The target is nucleoside 2-deoxyribosyltransferase: MMKFFVSGKVGVEGDVRAAMKALRAAGHEITFDWTTIDHLRPYDENAAASREAAVKESRGVKDADVLIVLSHDRGVGMYVELGIAIGSGVPVRVVTNVESRTMFFHHPLVKKVDSLEEILKEFEK

The starting binder is a nanobody: EVQLVESGGGTVQPGGSLRLSCEVSGTSLGIIRGGWDRQAPGKQRELVATIYAGGSTNYADSVKGRFAISRDKDKNTVYLEMNNLKPEDTAVYYCDVKVVNLITGRYYNSWGQGTQVTVSS

Backbone model:
């Protein structure tokens, strides 16, 4: 059993929830399901809720065994999560076929993979 | 490349305790997965315990509740605390790690030389 954080963007929560469902069916845990948080925009008008969400999400990434990046449209939050994972020594696996828009996709902890199944095979003993 | 320094083995009576250590030696390494395997005389090597980057752990059924794996990220060291030891725990214990070189991006699966644990009455 491992712990995962699944990153994505608002507007593609269905893909993120499907990945989390597959991970749970394989006997794994999700550190934090950000898709359960209500819309917080504008963030400055929802500062207390935004602070709570930011703490939970950053902790969820830091405490993961693997950060999975699953996004068709890579929002700003994903890049922050990527940085938290790298800084925390958490391996990152990018399940997408899009060009890297930051040099951090080439960090040694970060690898592009074809599928969620490939990730599960990598970490099995 | 990647070198492992294992320590903490020895001989104990049944019910005793030992703490194994495995220091992963090298510059700029990240431990992706730490673990311990063991091999008893005349038996196949078996997985004992695994710890992942986020602290998730996995144990063989034969050691659950008696053994505890942990790690120190700052020292790149993996530990195995073995309590309530039994004669059937007698084996050579091997540190078993998956690491990444944070400069080159190269991944390694490595085993230590092994440390003997003997539980005798």
């Amino acid at each position: 059993m491992m712990k995962f954080f699944v990153s994505g963007k608002v507007g593609v929560e269905g893909d993120v929830r499907a990945a989390m469902k597959a991970l749970r069916a394989a006997g794994h845990e999700i550190t934090f399901d950000w898709t359960t948080i209500d819309h917080l925009r504008p963030y400055d008008e929802n500062a207390a809720a935004s602070r709570e969400a930011a703490v939970k999400e950053s902790r969820g990434v830091k405490d993961a065994d693997v950060l999975i990046v699953l996004s068709h449209d890579r929002g700003v939050g994903m890049y922050v999560e990527l940085g938290i994972a790298i800084g925390s020594g958490v391996p990152v696996r990018v399940v997408t076929n899009v060009e890297s828009r930051t040099m951090f996709f080439h960090h040694p902890l970060v690898k592009k993979v074809d599928s969620l199944e490939e990730i599960l095979k990598e970490f099995e003993k | 490349e990647v070198q492992l320094v294992e320590s903490g083995g020895g001989t104990v009576q049944p019910g005793g305790s030992l703490r194994l250590s495995c220091e992963v030696s090298g510059t700029s390494l990240g431990i992706i997965r730490g673990g311990w395997d063991r091999q008893a005389p005349g038996k196949q090597r078996e997985l004992v315990a695994t710890i992942y980057a986020g602290g998730s752990t996995n144990y063989a059924d034969s050691v659950k509740g008696r053994f505890a794996i942990s790690r120190d990220k700052d020292k790149n060291t993996v530990y195995l605390e073995m309590n309530n030891l039994k004669p059937e725990d007698t084996a050579v214990y091997y540190c078993d790690v998956k690491v990444v070189n944070l400069i080159t991006g190269r991944y390694y699966n490595s085993w230590g030389q092994g440390t003997q644990v003997t539980v005798s009455s």

The site takes in the target's two ends (Met1 to Lys3, and Glu122, Phe123 and Lys125) along with Asp63 to Asp65, Ser88 to Arg93 and His107 to Lys111. It mixes charged side chains with hydrophobic ones such as Pro91, Leu109 and Phe123. Residues are numbered sequentially along each chain, not by an antibody scheme.

All structures and outcomes here are computed, not measured. Each step makes a substitution in the binder and compares the result with the parent, the best design so far.

What happens if we change serine 56 to tyrosine? In CDR2, Ser56 hydrogen-bonds to the target's Asp65 through both backbone and side chain.

Prediction: The variant scores far below the parent and has no reliable pose. A bulky ring probably cannot place its hydroxyl where serine does.

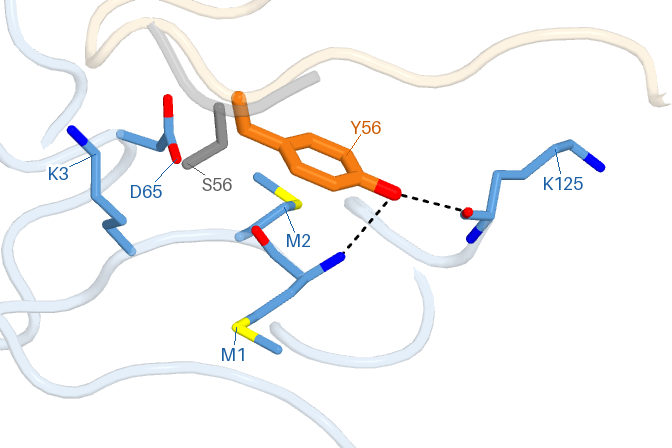
Serine 56 to tyrosine near Met1, Lys3 and Asp65, with the old side chain gray, the new one orange and target residues blue. These views use one predicted model apiece and draw its polar contacts as dashes; only those that persist from model to model count as bonds in the text.

How about isoleucine 32 to proline? This CDR1 residue rests against the target's Pro91 and Phe123.

Prediction: It is predicted to bind far worse, and its placement is uncertain. Proline offers less hydrophobic reach and may also distort the loop.

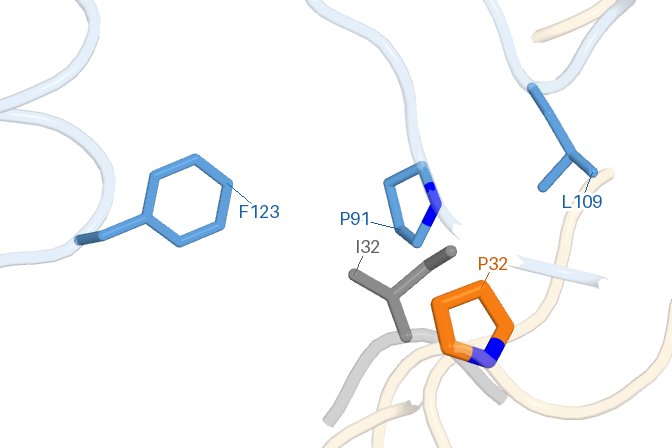
Isoleucine 32 to proline, with the target's Pro91, Leu109 and Phe123.

And isoleucine 32 to threonine, against the same Pro91 and Phe123?

Prediction: Predicted affinity falls, again without a dependable pose. Threonine is branched like isoleucine but smaller and polar, so both substitutions suggest that this patch needs a sizeable hydrocarbon side chain.

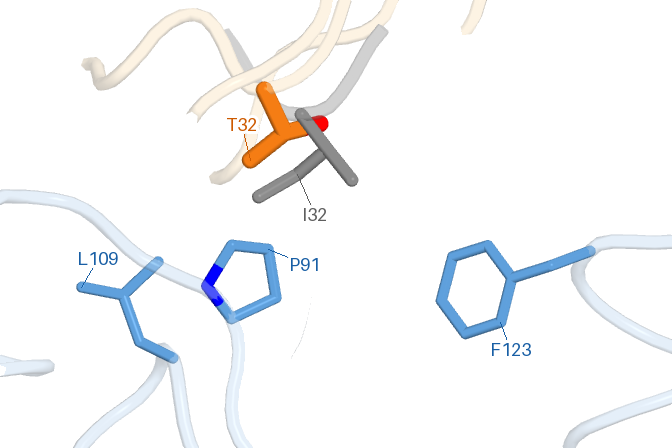
Isoleucine 32 to threonine beside the target's Pro91, Leu109 and Phe123.

What follows from changing arginine 33 to tyrosine? Arg33, in CDR1, lies against the target's Lys125, positive charge beside positive charge.

Prediction: The variant is predicted to bind far more tightly and becomes the parent. Tyr33 packs against Phe123 and Lys125, and the binder's Ala53 now meets Pro91. Removing repulsion and adding an aromatic surface probably outweigh the loss of the salt bridge between the binder's Asp37 and Lys125.

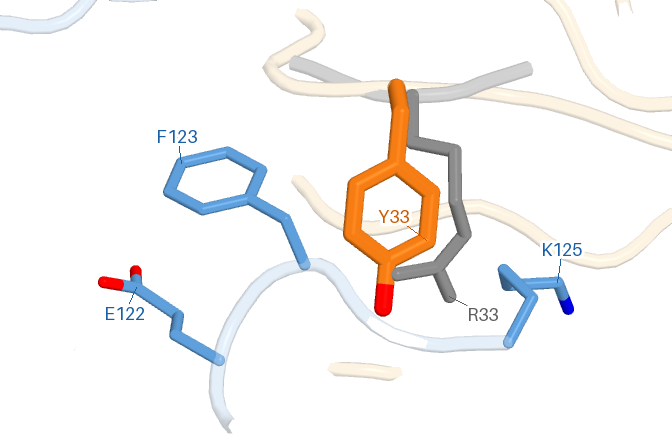
Arginine 33 to tyrosine, with the target's Glu122, Phe123 and Lys125.

Now, what about tyrosine 107 to threonine? From CDR3, Tyr107 hydrogen-bonds to the target's Arg93 and Pro108 backbone, and leans on Lys111.

Prediction: It is far inferior by the score. Thr107 only grazes Lys111, apparently too short to reach the other partners. Elsewhere, the binder's Ile32 leaves Pro91, Lys73 loses its hydrogen bond to the Ser88 backbone, and Lys98 loses its salt bridge to Glu122.

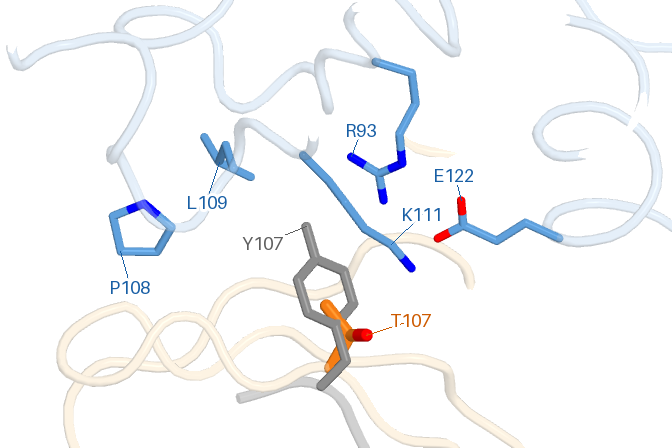
Tyrosine 107 to threonine, with the target's Arg93, Pro108 and Lys111.

What does alanine 53 to phenylalanine do? The methyl group of this CDR2 residue touches the target's Pro91.

Prediction: Predicted affinity falls steeply. Phe53 reaches Ser88, Gly89 and Val90, and the binder's Tyr107 gains a hydrogen bond to the Leu109 backbone, but its Lys73 and Lys98 let go of Ser88 and Glu122. The ring seems to make room by shifting the binder.

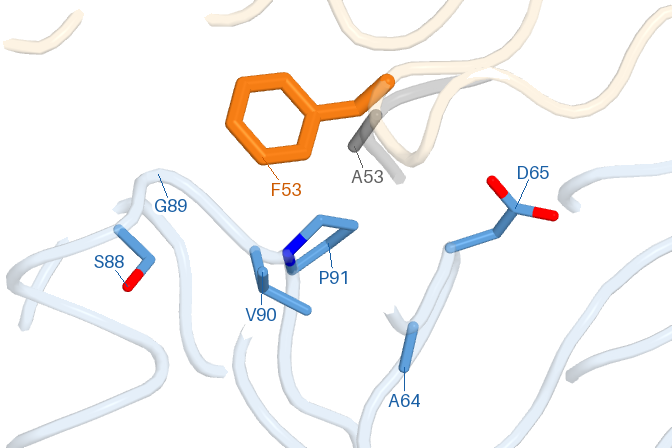
Alanine 53 to phenylalanine beside the target's Ser88, Gly89, Val90 and Pro91.

What if we change tyrosine 52 to phenylalanine? Tyr52, in CDR2, sits against the target's Met2 and Asp65 and hydrogen-bonds to the backbone of Phe123.

Prediction: This design scores above the parent and replaces it. Phe52 gives up the hydrogen bond, keeps Met2 and Asp65, and packs against Phe123 and Lys125. Perhaps the ring settles better without a hydroxyl to accommodate.

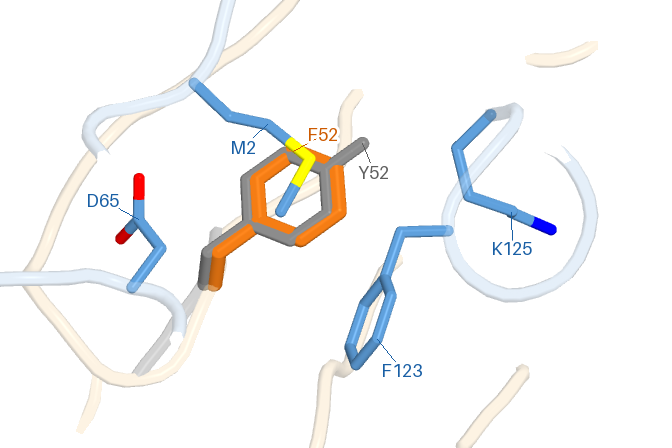
Tyrosine 52 to phenylalanine among the target's Met2, Asp65, Phe123 and Lys125.

How does aspartate 96 to asparagine fare? At the base of CDR3, Asp96 forms a salt bridge with the target's Lys125.

Prediction: It is predicted to bind more weakly. Asn96 still hydrogen-bonds to Lys125, and since the two side chains have nearly the same shape, the missing negative charge is the likely cause.

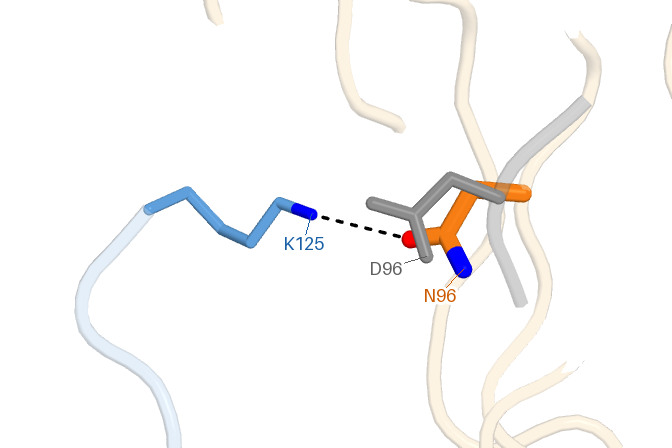
Aspartate 96 to asparagine next to the target's Lys125.

Suppose we change glycine 54 to lysine: what then? The backbone of this CDR2 glycine hydrogen-bonds to the target's Lys3, Ala64 and Asp65.

Prediction: The variant scores far below the parent. Lys54 packs against Ala64, Asp65 and Val90 and bonds to the Ser88 backbone, while the binder's Asn58 reaches the Lys125 backbone. Position 54 keeps its bond to Asp65 but loses those to Lys3 and Ala64, and neighboring Gly55 and Ser56 lose their backbone bonds to Asp65. A side chain here probably disrupts a closely fitted turn.

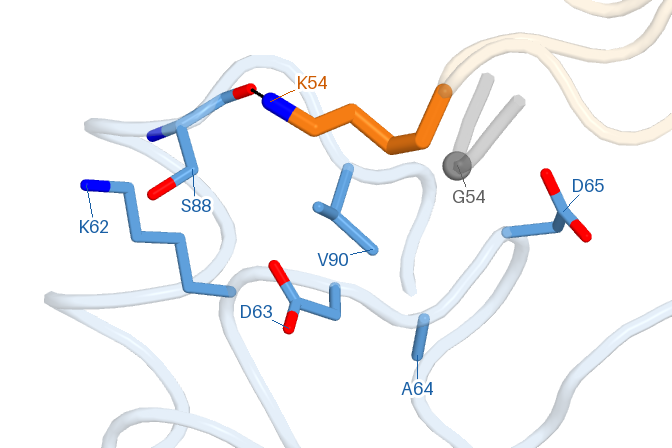
Glycine 54 to lysine, with the target's Ala64, Asp65, Ser88 and Val90.

What comes of lysine 98 to alanine? Lys98, in CDR3, lies along the target's Glu122 and forms a salt bridge with it, while sitting near the like-charged Lys111.

Prediction: It is predicted to bind far worse, with no trustworthy pose. The pairing with Glu122 seems to be worth more than any relief from repulsion.

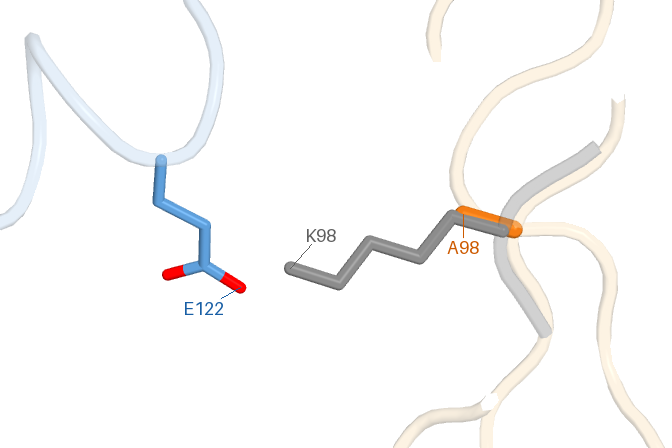
Lysine 98 to alanine, laid onto the parent's pose, with the target's Glu122.

Where does valine 100 to isoleucine take us? This CDR3 valine touches the target's Pro108.

Prediction: Predicted affinity falls sharply. Ile100 touches both Pro108 and Leu109, but the binder's Tyr33 leaves Phe123, Leu47 leaves Lys125, and Gly54 loses its bond to Lys3. Even one extra carbon may tilt the binder away from distant contacts.

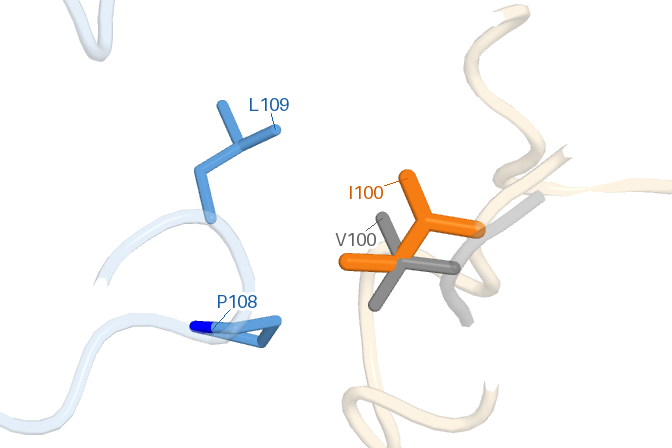
Valine 100 to isoleucine against the target's Pro108 and Leu109.

What about alanine 53 to arginine, where the parent's methyl group meets the target's Pro91?

Prediction: The design is far inferior by the score and cannot be placed with confidence. Since phenylalanine also fares badly here, size is the likely shared problem.

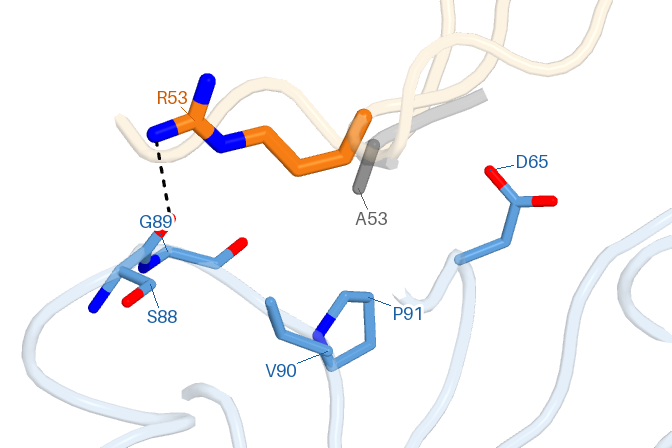
Alanine 53 to arginine near the target's Asp65, Ser88, Val90 and Pro91.

And tyrosine 107 to tryptophan? In the current parent, Tyr107 hydrogen-bonds to the target's Arg93 and rests on Lys111.

Prediction: It is predicted to bind far more weakly. Trp107 packs against Arg93 and Leu109 and bonds to the Pro108 backbone, but loses the Arg93 hydrogen bond and the Lys111 contact. The binder's Ser56 also loses its backbone bond to Asp65. Taken with threonine, this suggests that the position needs tyrosine's particular reach and hydroxyl.

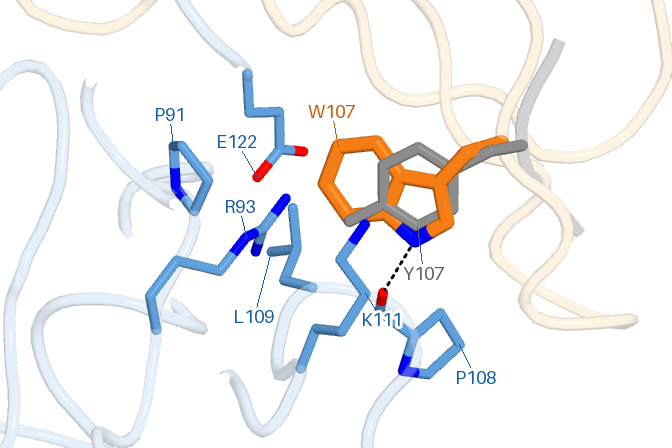
Tyrosine 107 to tryptophan, with the target's Arg93, Pro108, Leu109 and Lys111.

What happens with glycine 30 to isoleucine? Gly30, in CDR1, makes no lasting contact with the target.

Prediction: The variant is superior by the score and is carried forward. Ile30 packs against Leu109, and the new hydrophobic contact probably explains the gain. The binder adjusts around it: Leu102 moves from Leu109 to Pro108, Ala53 moves from Pro91 to Asp65, and Lys98 keeps its salt bridge to Glu122 but no longer packs against it.

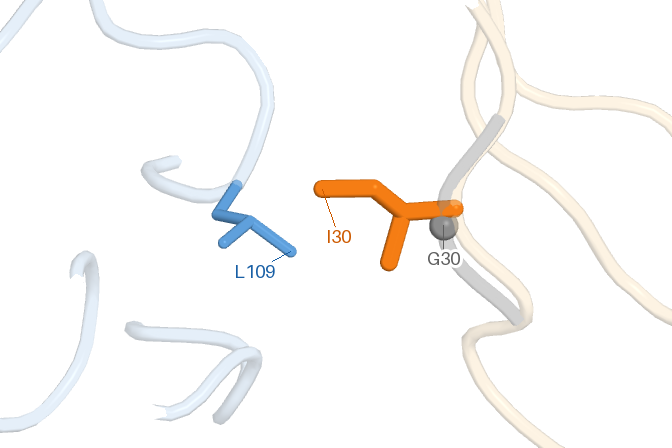
Glycine 30 to isoleucine beside the target's Leu109.

What does arginine 106 to glutamate do? This CDR3 arginine has no regular partner on the target.

Prediction: It scores about level with the parent, which stays. Glu106 finds no partner either, so the reversed charge is probably too distant to matter.

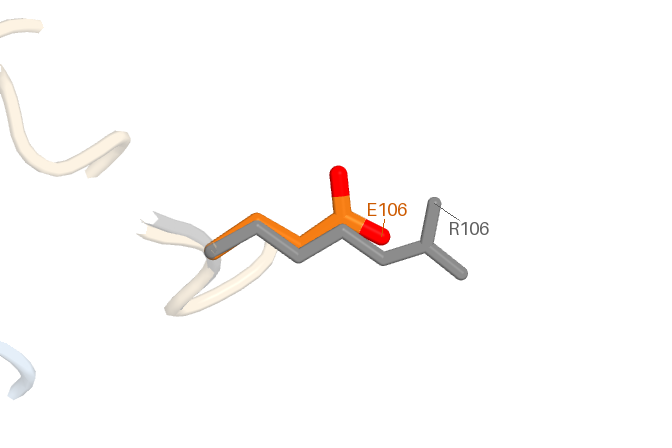
Arginine 106 to glutamate, with no target residue close enough to draw.

How about valine 99 to leucine? Val99, also in CDR3, does not consistently touch the target.

Prediction: Predicted affinity is essentially unchanged, and the parent is kept. Leu99 also stays clear of the target, which likely explains the contrast with neighboring position 100.

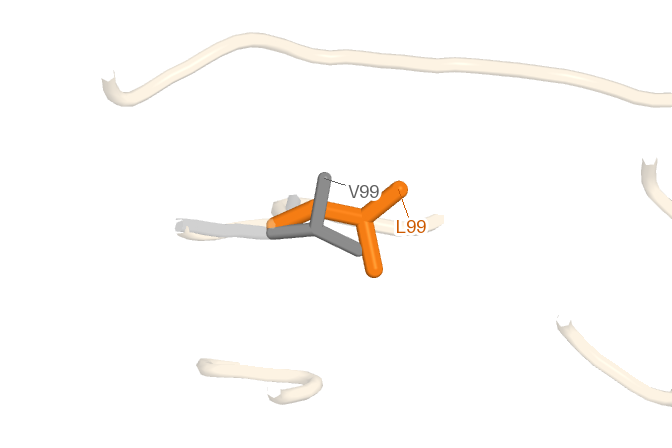
Valine 99 to leucine, with no target residue in drawing range.

And what of serine 28 to aspartate? Ser28, in CDR1, has no stable contact with the target.

Prediction: The variant is predicted to bind about as well as the parent and is not adopted. Asp28 makes no lasting contact, so its charge appears to go unused.

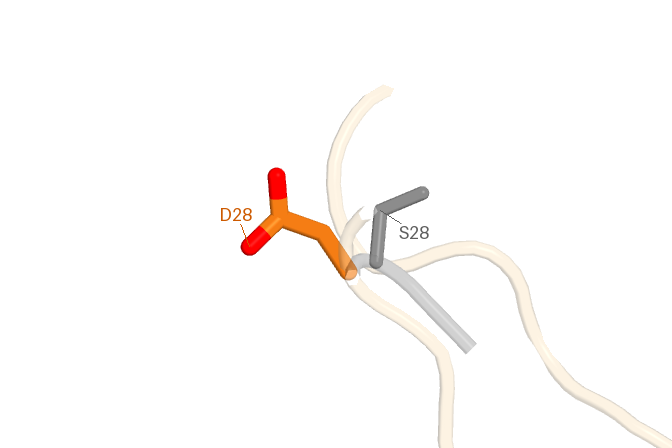
Serine 28 to aspartate, with no target residue near enough to show.

The best design overall carries arginine 33 to tyrosine, tyrosine 52 to phenylalanine and glycine 30 to isoleucine. It has a confidently modelled interface and is predicted to bind far better than the starting nanobody.

Its sequence is: EVQLVESGGGTVQPGGSLRLSCEVSGTSLIIIYGGWDRQAPGKQRELVATIFAGGSTNYADSVKGRFAISRDKDKNTVYLEMNNLKPEDTAVYYCDVKVVNLITGRYYNSWGQGTQVTVSS

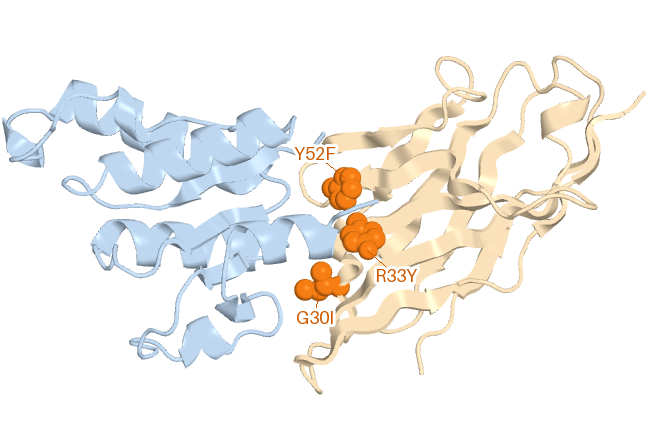
The whole final complex, with the target pale blue, the binder pale orange and the side chains that differ from the start as orange spheres.

What, then, does this target want from a binder? The predictions favor hydrophobic cover for its nonpolar patch: the binder's Ile30 on Leu109, Ile32 on Pro91 and Phe123, and Val100 on Pro108. Around the target's Phe123 and Lys125 they favor uncharged aromatic rings, Tyr33 and Phe52. They also favor opposite charges, with the binder's Asp96 facing Lys125 and Lys98 facing Glu122, and a tyrosine at 107 that reaches Arg93, Pro108 and Lys111. Near the target's Asp65, they favor small CDR2 residues from Ala53 to Ser56, leaving the backbone free to hydrogen-bond.

The predictions argue against a positive charge beside Lys125, added bulk at binder positions 53, 54, 56 or 100, a smaller residue at 32, and removing the charge at 96 or 98. The substitutions tried at 28, 99 and 106 make little difference. A new contact seems to help only when the interface keeps its main anchors.